# Designing an antibody Fv against a Bacteroidota host attachment protein

The target, a Bacteroidota protein required for attachment to host cells: MLDKRVAGVWIDHQKAVIIKNHDGHEVSEFKVSETQKEKHQHGHSNESAIHHAEHTLRMKFFKEIEKAITNSVELYITGPGISQEELKNHLLATAQYKNLKISLGTSTNSDEHYVLEEVKKHYHA

The starting antibody: VH: QVQLVQSGAEVKKPGASVKVSCKASGYTNTFLNIHWVRQAPGQGLEWMGRIGREEDLTKYAPRLQDRVTMTRDTSTSTVYMELSSLRSEDTAVYYCARMGGFDDEDIDVWGQGTTVTVSS VL: DVVMTQSPLSLPVTLGQPASISCKSSQSLGHGNPWGFFNWFQQRPGQSPRRLIYKASIPASGVPDRFSGSGSGTDFTLKISRVEAEDVGVYYCMQWMYLTLTFGQGTRLEIK

Modelled complex:
């Protein structure tokens, strides 16, 4: 029976589904802002400005995930591509999470109920 | 702003069950992390458990897990705590609470308390 | 289970004087952090409890500056720099490192 404060995250380049067994919302979802994408898809493209804006959006996205897993002592990150390793590297580079125990998985299914079951299976819940 | 409103006082006999309600208002999230804490007359606080979104996410205090059941009605934003096989030692004020940790959105909100008296 | 032990259990204090309440846990509550999975609560006579300090040292919204929390690991302290009449009540520590929450026994603060 698990008594630790833990979290799981399914993540790809567009969204994250977050599961935790402790305070606040046990299930949440964050998406990359479509408004920022539309703003930078106008004419007069500036490739340097576009790449900077995309980096800024990705950092905001990671910061929302970081906030949602606050107070977790273990984290399971899953998803279909490379976003799991990118998030792991981001978290381990911050002082708050440099010692967080992180496990990685692979999954193409972002459905909230499937993610919940995958996270529960990882923690043997 | 969130408020937690509990059902009224109850008088029960030993061996009966009691079911206390806790209704959240001013908050629309159907997956509230409501804790139950009780306090016997002149005594300290005893944590009873926390209801989760899923059964596996609900956690009961080990001393009470055989007698306590927590449920929710999402349509009315109400959480229930049921304690069975009542004893005189279960006489207490029962609180529901949304106890925050460190989340930016956490709020420390307690219900007004429900007095349950178990007497023969 | 994590046992939380408060001292003193009864604390008579003269108005305007400082007060100090200790809480010791049977296990470390830091998990590698400089803060702790540890809160202080206040319960005034006839009222529900309210959170006073969270993460060992961060005052909750609306808590007067005279309240402060300190400590880490297994030893935590709540201090009131100048006790006022409205501070009468019972003070509880609580650990939340684990999902199974545990409270201290309570410290009753009274004006003598």
């Amino acid at each position: 029976m698990l008594d630790k404060r833990v979290a799981g995250v399914w993540i790809d380049h567009q969204k994250a589904v977050i599961i935790k067994n402790h305070d606040g919302h046990e299930v949440s979802e964050f998406k990359v802002s479509e408004t920022q994408k539309e703003k930078h898809q106008h004419g007069h493209s500036n490739e340097s400005a576009i790449h900077h804006a995309e980096h800024t959006l990705r950092m905001k996205f990671f910061k929302e995930i970081e906030k949602a897993i606050t107070n977790s002592v273990e984290l399971y990150i899953t998803g279909p591509g490379i976003s799991q390793e990118e998030l792991k590297n981001h978290l381990l580079a911050t002082a708050q999470y440099k010692n967080l125990k992180i496990s990685l998985g692979t999954s193409t299914n972002s459905d909230e109920h499937y993610v919940l079951e995958e996270v529960k299976k990882h923690y043997h819940a | 702003q969130v408020q937690l409103v509990q059902s009224g006082a109850e008088v029960k006999k030993p061996g009966a069950s009691v079911k206390v309600s806790c209704k959240a208002s001013g908050y629309t999230n159907t997956f509230l992390n409501i804790h139950w804490v009780r306090q016997a007359p002149g005594q300290g606080l005893e944590w009873m458990g926390r209801i989760g979104r899923e059964e596996d996410l609900t956690k009961y205090a080990p001393r009470l897990q055989d007698r306590v059941t927590m449920t929710r009605d999402t349509s009315t934003s109400t959480v229930y705590m049921e304690l069975s096989s009542l004893r005189s030692e279960d006489t207490a004020v029962y609180y529901c609470a949304r106890m925050g940790g460190f989340d930016d959105e956490d709020i420390d909100v307690w219900g007004q308390g429900t007095t349950v008296t178990v007497s023969s | 289970d994590v046992v939380m032990t408060q001292s003193p259990l009864s604390l008579p204090v003269t108005l305007g004087q400082p007060a100090s309440i200790s809480c010791k846990s049977s296990q470390s509550l830091g998990h590698g952090n400089p803060w702790g999975f540890f809160n202080w609560f206040q319960q005034r006579p006839g009222q529900s409890p309210r959170r006073l300090i969270y993460k060992a040292s961060i005052p909750a919204s609306g808590v007067p500056d005279r309240f402060s929390g300190s400590g880490s690991g297994t030893d935590f302290t709540l201090k009131i720099s100048r006790v006022e009449a409205e501070d009468v009540g019972v003070y509880y520590c609580m650990q939340w490192m684990y999902l199974t929450l545990t409270f201290g026994q309570g410290t009753r603060l009274e004006i003598k």

Antibody residues are labelled HC (heavy chain) or LC (light chain) and numbered sequentially along each chain. Unlabelled residues belong to the target.

The site consisted mostly of loops. The LC lay against Asp3, Arg5, Asn71 and Val73, while the HC met the stretch from Lys20 to Glu26 and reached Lys120. All structures and binding effects here were predicted by a model, and experiments might show otherwise.

## The HC loops and the edge of LC CDR3

The first mutant, HC R53H with HC F102D, ranked higher than the start. HC His53 gave up the arginine's backbone hydrogen bond to Glu26. HC Phe102 had only grazed Thr70 and Asn71, whereas aspartate formed a salt bridge with Lys20, which plausibly outweighed that loss. This mutant became the template, the design on which further mutations were made.

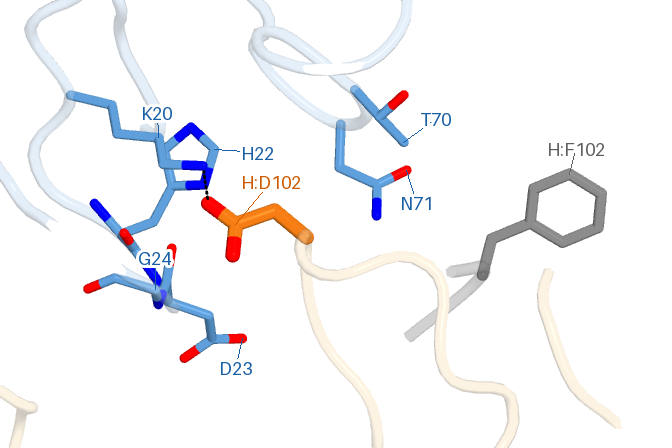
HC F102D is shown near Lys20, Thr70 and Asn71, with the old side chain gray, the new one orange and target residues blue. Throughout, dashed lines are the polar contacts of just the one model drawn; a bond that most other predictions lack is treated as absent in the text.

HC G100V with LC Y98A came out far behind in the prediction. HC Gly100 had made no stable contact, while LC Tyr98 had rested against Asp3 and Lys4. The mutant could not be placed reliably on the target, so lost aromatic packing and crowding by valine remained guesses.

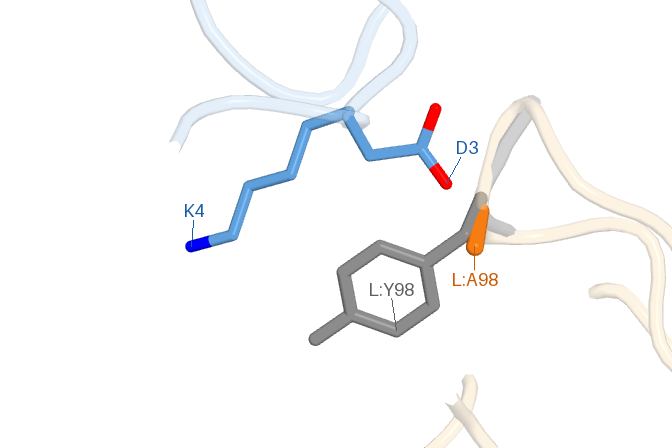
LC Y98A is overlaid on the template's pose beside Asp3 and Lys4.

## The aromatic patch at Arg5, Asn71 and Val73

Combining HC D102F with LC F37L, W96R and M97I was predicted to be strongly deleterious, and no dependable pose emerged. The mutations removed the charge paired with Lys20 and two rings covering Arg5, Asn71 and Val73; LC Met97 had only brushed Arg5. An arginine facing Arg5 may also have added repulsion.

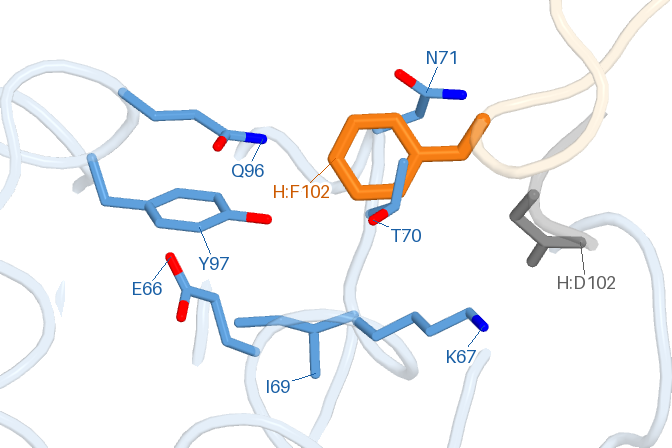
HC D102F is overlaid on the template's pose near Lys67, Thr70 and Asn71.

HC N33G with LC H31N, F37L and W96Y ranked far lower than the template. HC Asn33 had leaned on Asp23, LC His31 on Val73, and LC Phe37 and Trp96 on Asn71. Each replacement was smaller, suggesting lost surface coverage, although the new arrangement was too uncertain to check.

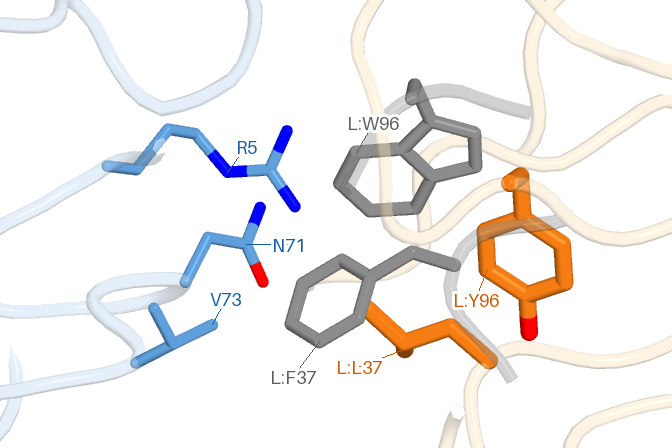
LC F37L and W96Y are shown with Arg5, Asn71 and Val73.

## Around Asp3

The pair HC F31L and LC T100R ranked much worse. HC position 31 made no lasting contact with either side chain. LC Arg100 kept the backbone hydrogen bond to Asp3 but lost threonine's side-chain bond, packing against the aspartate instead. The antibody shifted, separating HC Lys59 from Asp3 and HC Leu57 from Asn21. A short hydroxyl-bearing residue seemed to suit this spot better than a long one of complementary charge.

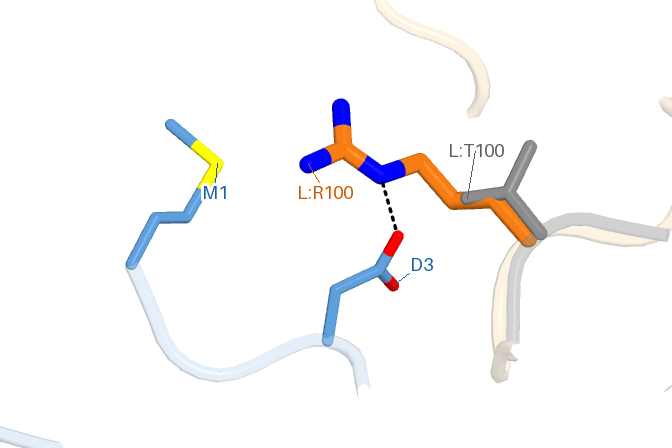
LC T100R is shown beside Met1 and Asp3.

A mutant carrying HC G100F and D102Y plus LC W96R and T100P fell far behind in the prediction. Side chains that had engaged Lys20, Arg5 and Asp3 were replaced together, and a ring took the place of glycine. Proline has neither threonine's hydroxyl nor a backbone NH, but without a trustworthy pose no single cause could be assigned.

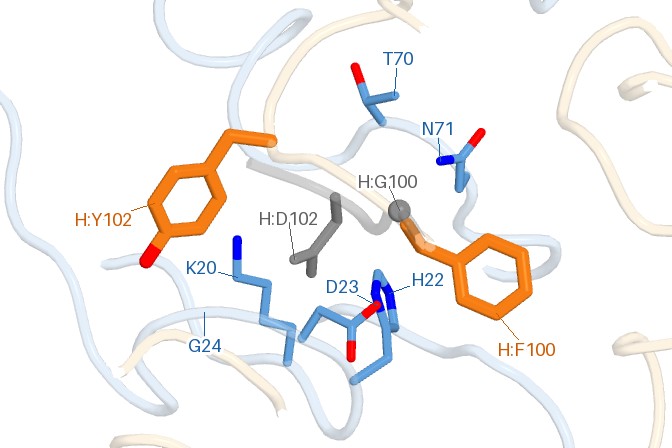
HC D102Y and G100F are overlaid on the template's pose near Lys20, Asp23 and Asn71.

For HC N33F, D56G and D104P with LC L99F, the predicted effect was severely deleterious. The original HC residues had contacted Asp23, Lys120 and Lys67, respectively, and LC Leu99 had nestled among Asp3, Asn21 and His22. The mutant's placement was unresolved; glycine and proline might have reshaped their loops as well as removing acids near target lysines.

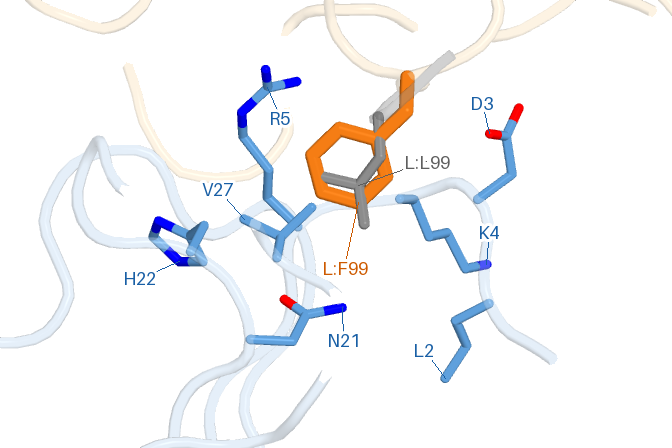
LC L99F is shown among Asp3, Arg5, Asn21 and His22.

## HC CDR2 and the Lys20 to Glu26 stretch

HC F31H, R50Y and G101H with LC T100H ranked lower. HC Tyr50 traded a salt bridge with Asp23 for packing there and a hydrogen bond to the Gly24 backbone. HC His101 bonded to Arg5, HC His31 found no steady partner, and LC His100 lost both hydrogen bonds to Asp3. In the shifted pose, HC Asp102 gained Arg5 and Asn71, but HC Asp56 released Lys120 and HC Leu57 left Asn21 and Glu26. The new bonds apparently did not repay the losses.

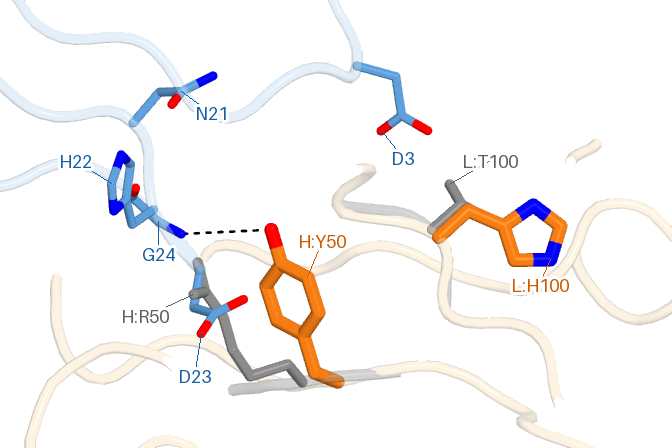
HC R50Y and LC T100H are shown with Asp3, Asp23 and Gly24.

With HC E54R and L57Y, the design came out behind in the prediction. HC Glu54 had scarcely reached Glu26, whereas arginine formed a salt bridge with it. The tyrosine kept leucine's contact with Asn21, exchanged Glu26 for Gly24 and His25, and bonded to the Lys20 backbone. However, the salt bridges from HC Asp56 to Lys120 and HC Asp102 to Lys20 disappeared, so attractive local chemistry may have carried a cost elsewhere.

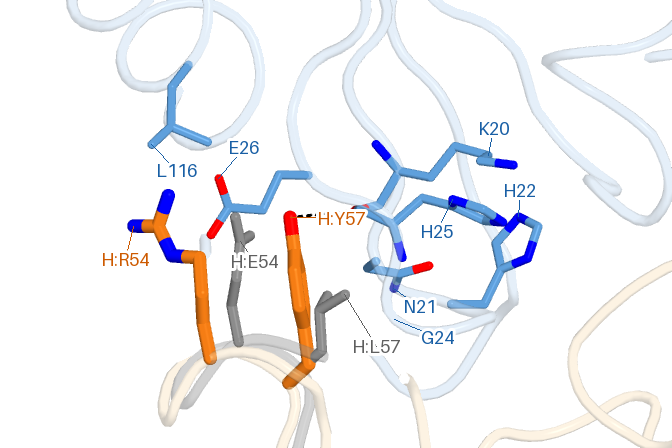
HC L57Y and E54R are shown with Lys20, Asn21, His25 and Glu26.

## LC CDR1 and CDR3

HC F31H and D102Q with LC H31Y and F37S ranked far worse and gave no credible pose. Glutamine lacked the charge that had paired with Lys20, and both LC mutations altered side chains that had covered Val73. Serine was probably a poor substitute for a ring against that nonpolar residue.

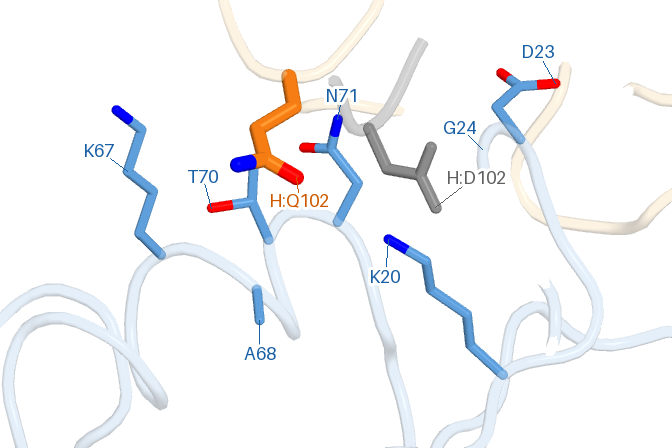
HC D102Q is overlaid on the template's pose near Lys20, Asp23 and Asn71.

LC F37L with LC L99F was predicted to be highly deleterious. This exchange removed a ring from Asn71 and Val73 and added one where leucine had fitted against Asp3, Asn21 and His22. The new contacts could not be established, but since both positions stayed hydrophobic, shape probably mattered.

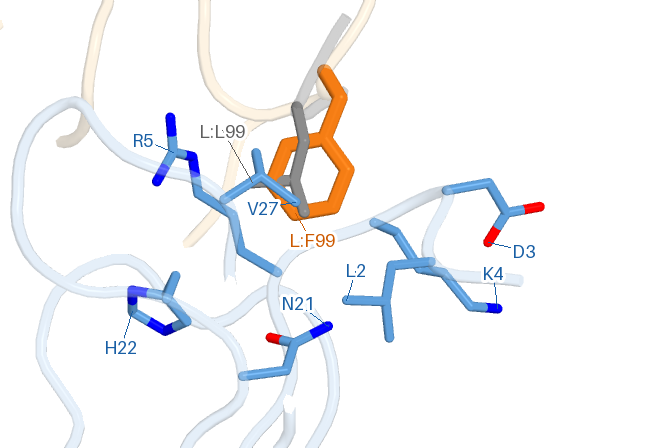
LC L99F is shown with Asp3, Lys4, Asn21 and His22.

HC D56H and D102Y together with LC G32L and L99W ranked much lower. The acids paired with Lys120 and Lys20 were gone. Bulk was added at LC Leu99 and at LC Gly32, whose backbone had bonded to the target's Asn99. Either lost charge or crowding could have contributed, as the model settled on no clear pose.

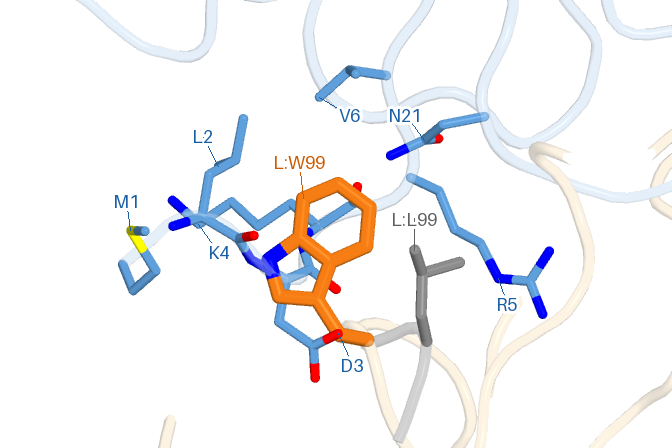
LC L99W is overlaid on the template's pose near Asp3, Arg5 and Asn21.

## Around His22, His25 and Glu26

HC H53P, E54D, D56N and G100A came out ahead in the prediction and gave the new template. Where histidine had made no stable contact, HC Pro53 lay against Gly24 and His25. HC Asp54 packed against His25 and bonded to the backbone of Glu26, a residue the longer glutamate had only skimmed. HC Asn56 lost the Lys120 salt bridge, and HC Ala100, like glycine, had no steady partner.

As the pose shifted, HC Leu57 gained His22 and LC Met97 gained Lys4 and Val73, while HC Asp102 left Lys20, HC Asn33 left Asp23 and LC His31 left Val73. A closer fit around His25 may have compensated, although no mutation was tested alone.

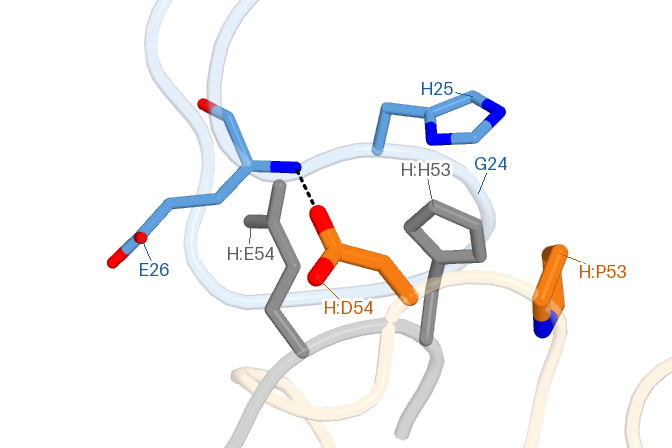
HC E54D and H53P are shown with Gly24, His25 and Glu26.

HC D54N with LC L99F ranked worse than this template. Although similar in size to aspartate, HC Asn54 held neither His25 nor Glu26. LC Phe99 kept the backbone pairing with Asp3 but exchanged His22 for Lys4. The antibody moved, taking HC Leu57 from Asn21 and His22 to Gly24 and drawing LC Met97 away from Lys4. Either mutation could have caused the rearrangement.

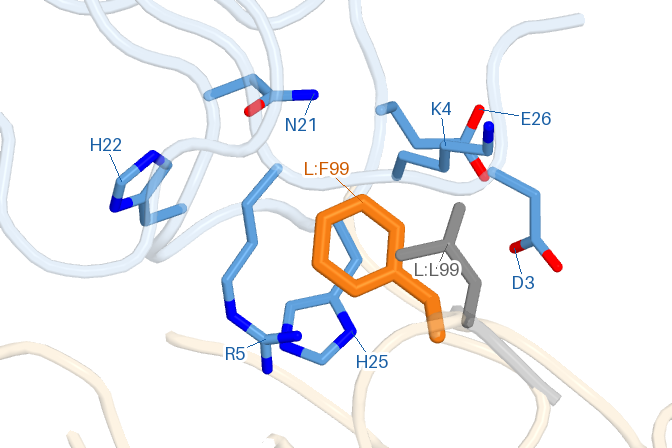
LC L99F is shown with Asp3, Lys4, Arg5, Asn21 and His22.

## The whole interface

The best design carried HC R53P, E54D, D56N, G100A and F102D, with the LC unchanged. It ranked higher than the start, and its interface was predicted with moderate confidence.

Its sequence: VH: QVQLVQSGAEVKKPGASVKVSCKASGYTNTFLNIHWVRQAPGQGLEWMGRIGPDENLTKYAPRLQDRVTMTRDTSTSTVYMELSSLRSEDTAVYYCARMAGDDDEDIDVWGQGTTVTVSS VL: DVVMTQSPLSLPVTLGQPASISCKSSQSLGHGNPWGFFNWFQQRPGQSPRRLIYKASIPASGVPDRFSGSGSGTDFTLKISRVEAEDVGVYYCMQWMYLTLTFGQGTRLEIK

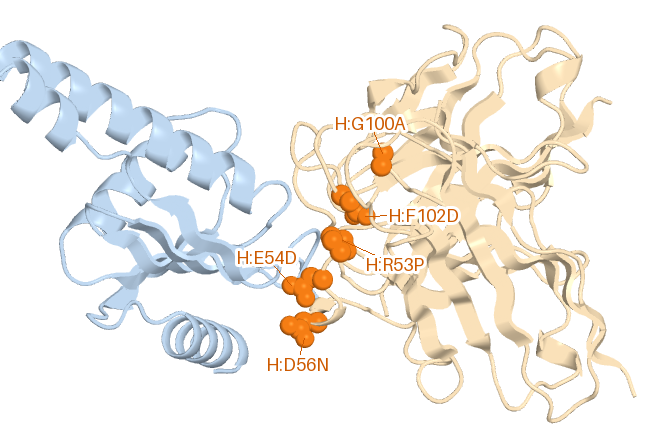
The final complex is shown with the target pale blue, the antibody pale orange and side chains that differ from the start as orange spheres.

On the LC, the predictions favored aromatic Phe37 and Trp96 over the target's Arg5, Asn71 and Val73 patch. They also favored LC Met97, Tyr98 and Leu99 along Asp3 to Arg5, with backbone pairing, and the small hydroxyl side chain of LC Thr100 at Asp3.

The preferred HC offered compact HC Pro53 and Asp54 beside His25, aliphatic HC Leu57 against the same loop, and positive HC Arg50 and Lys59 opposite Asp23 and Asp3. An acid at HC position 102 paired with Lys20 or, finally, Arg5, despite the nearby like charge of Asp23.

The predictions disfavored designs that removed the LC rings, enlarged LC Leu99, replaced LC Thr100 or put valine or phenylalanine at HC position 100. Because mutations always came in groups, each of these preferences remained an inference.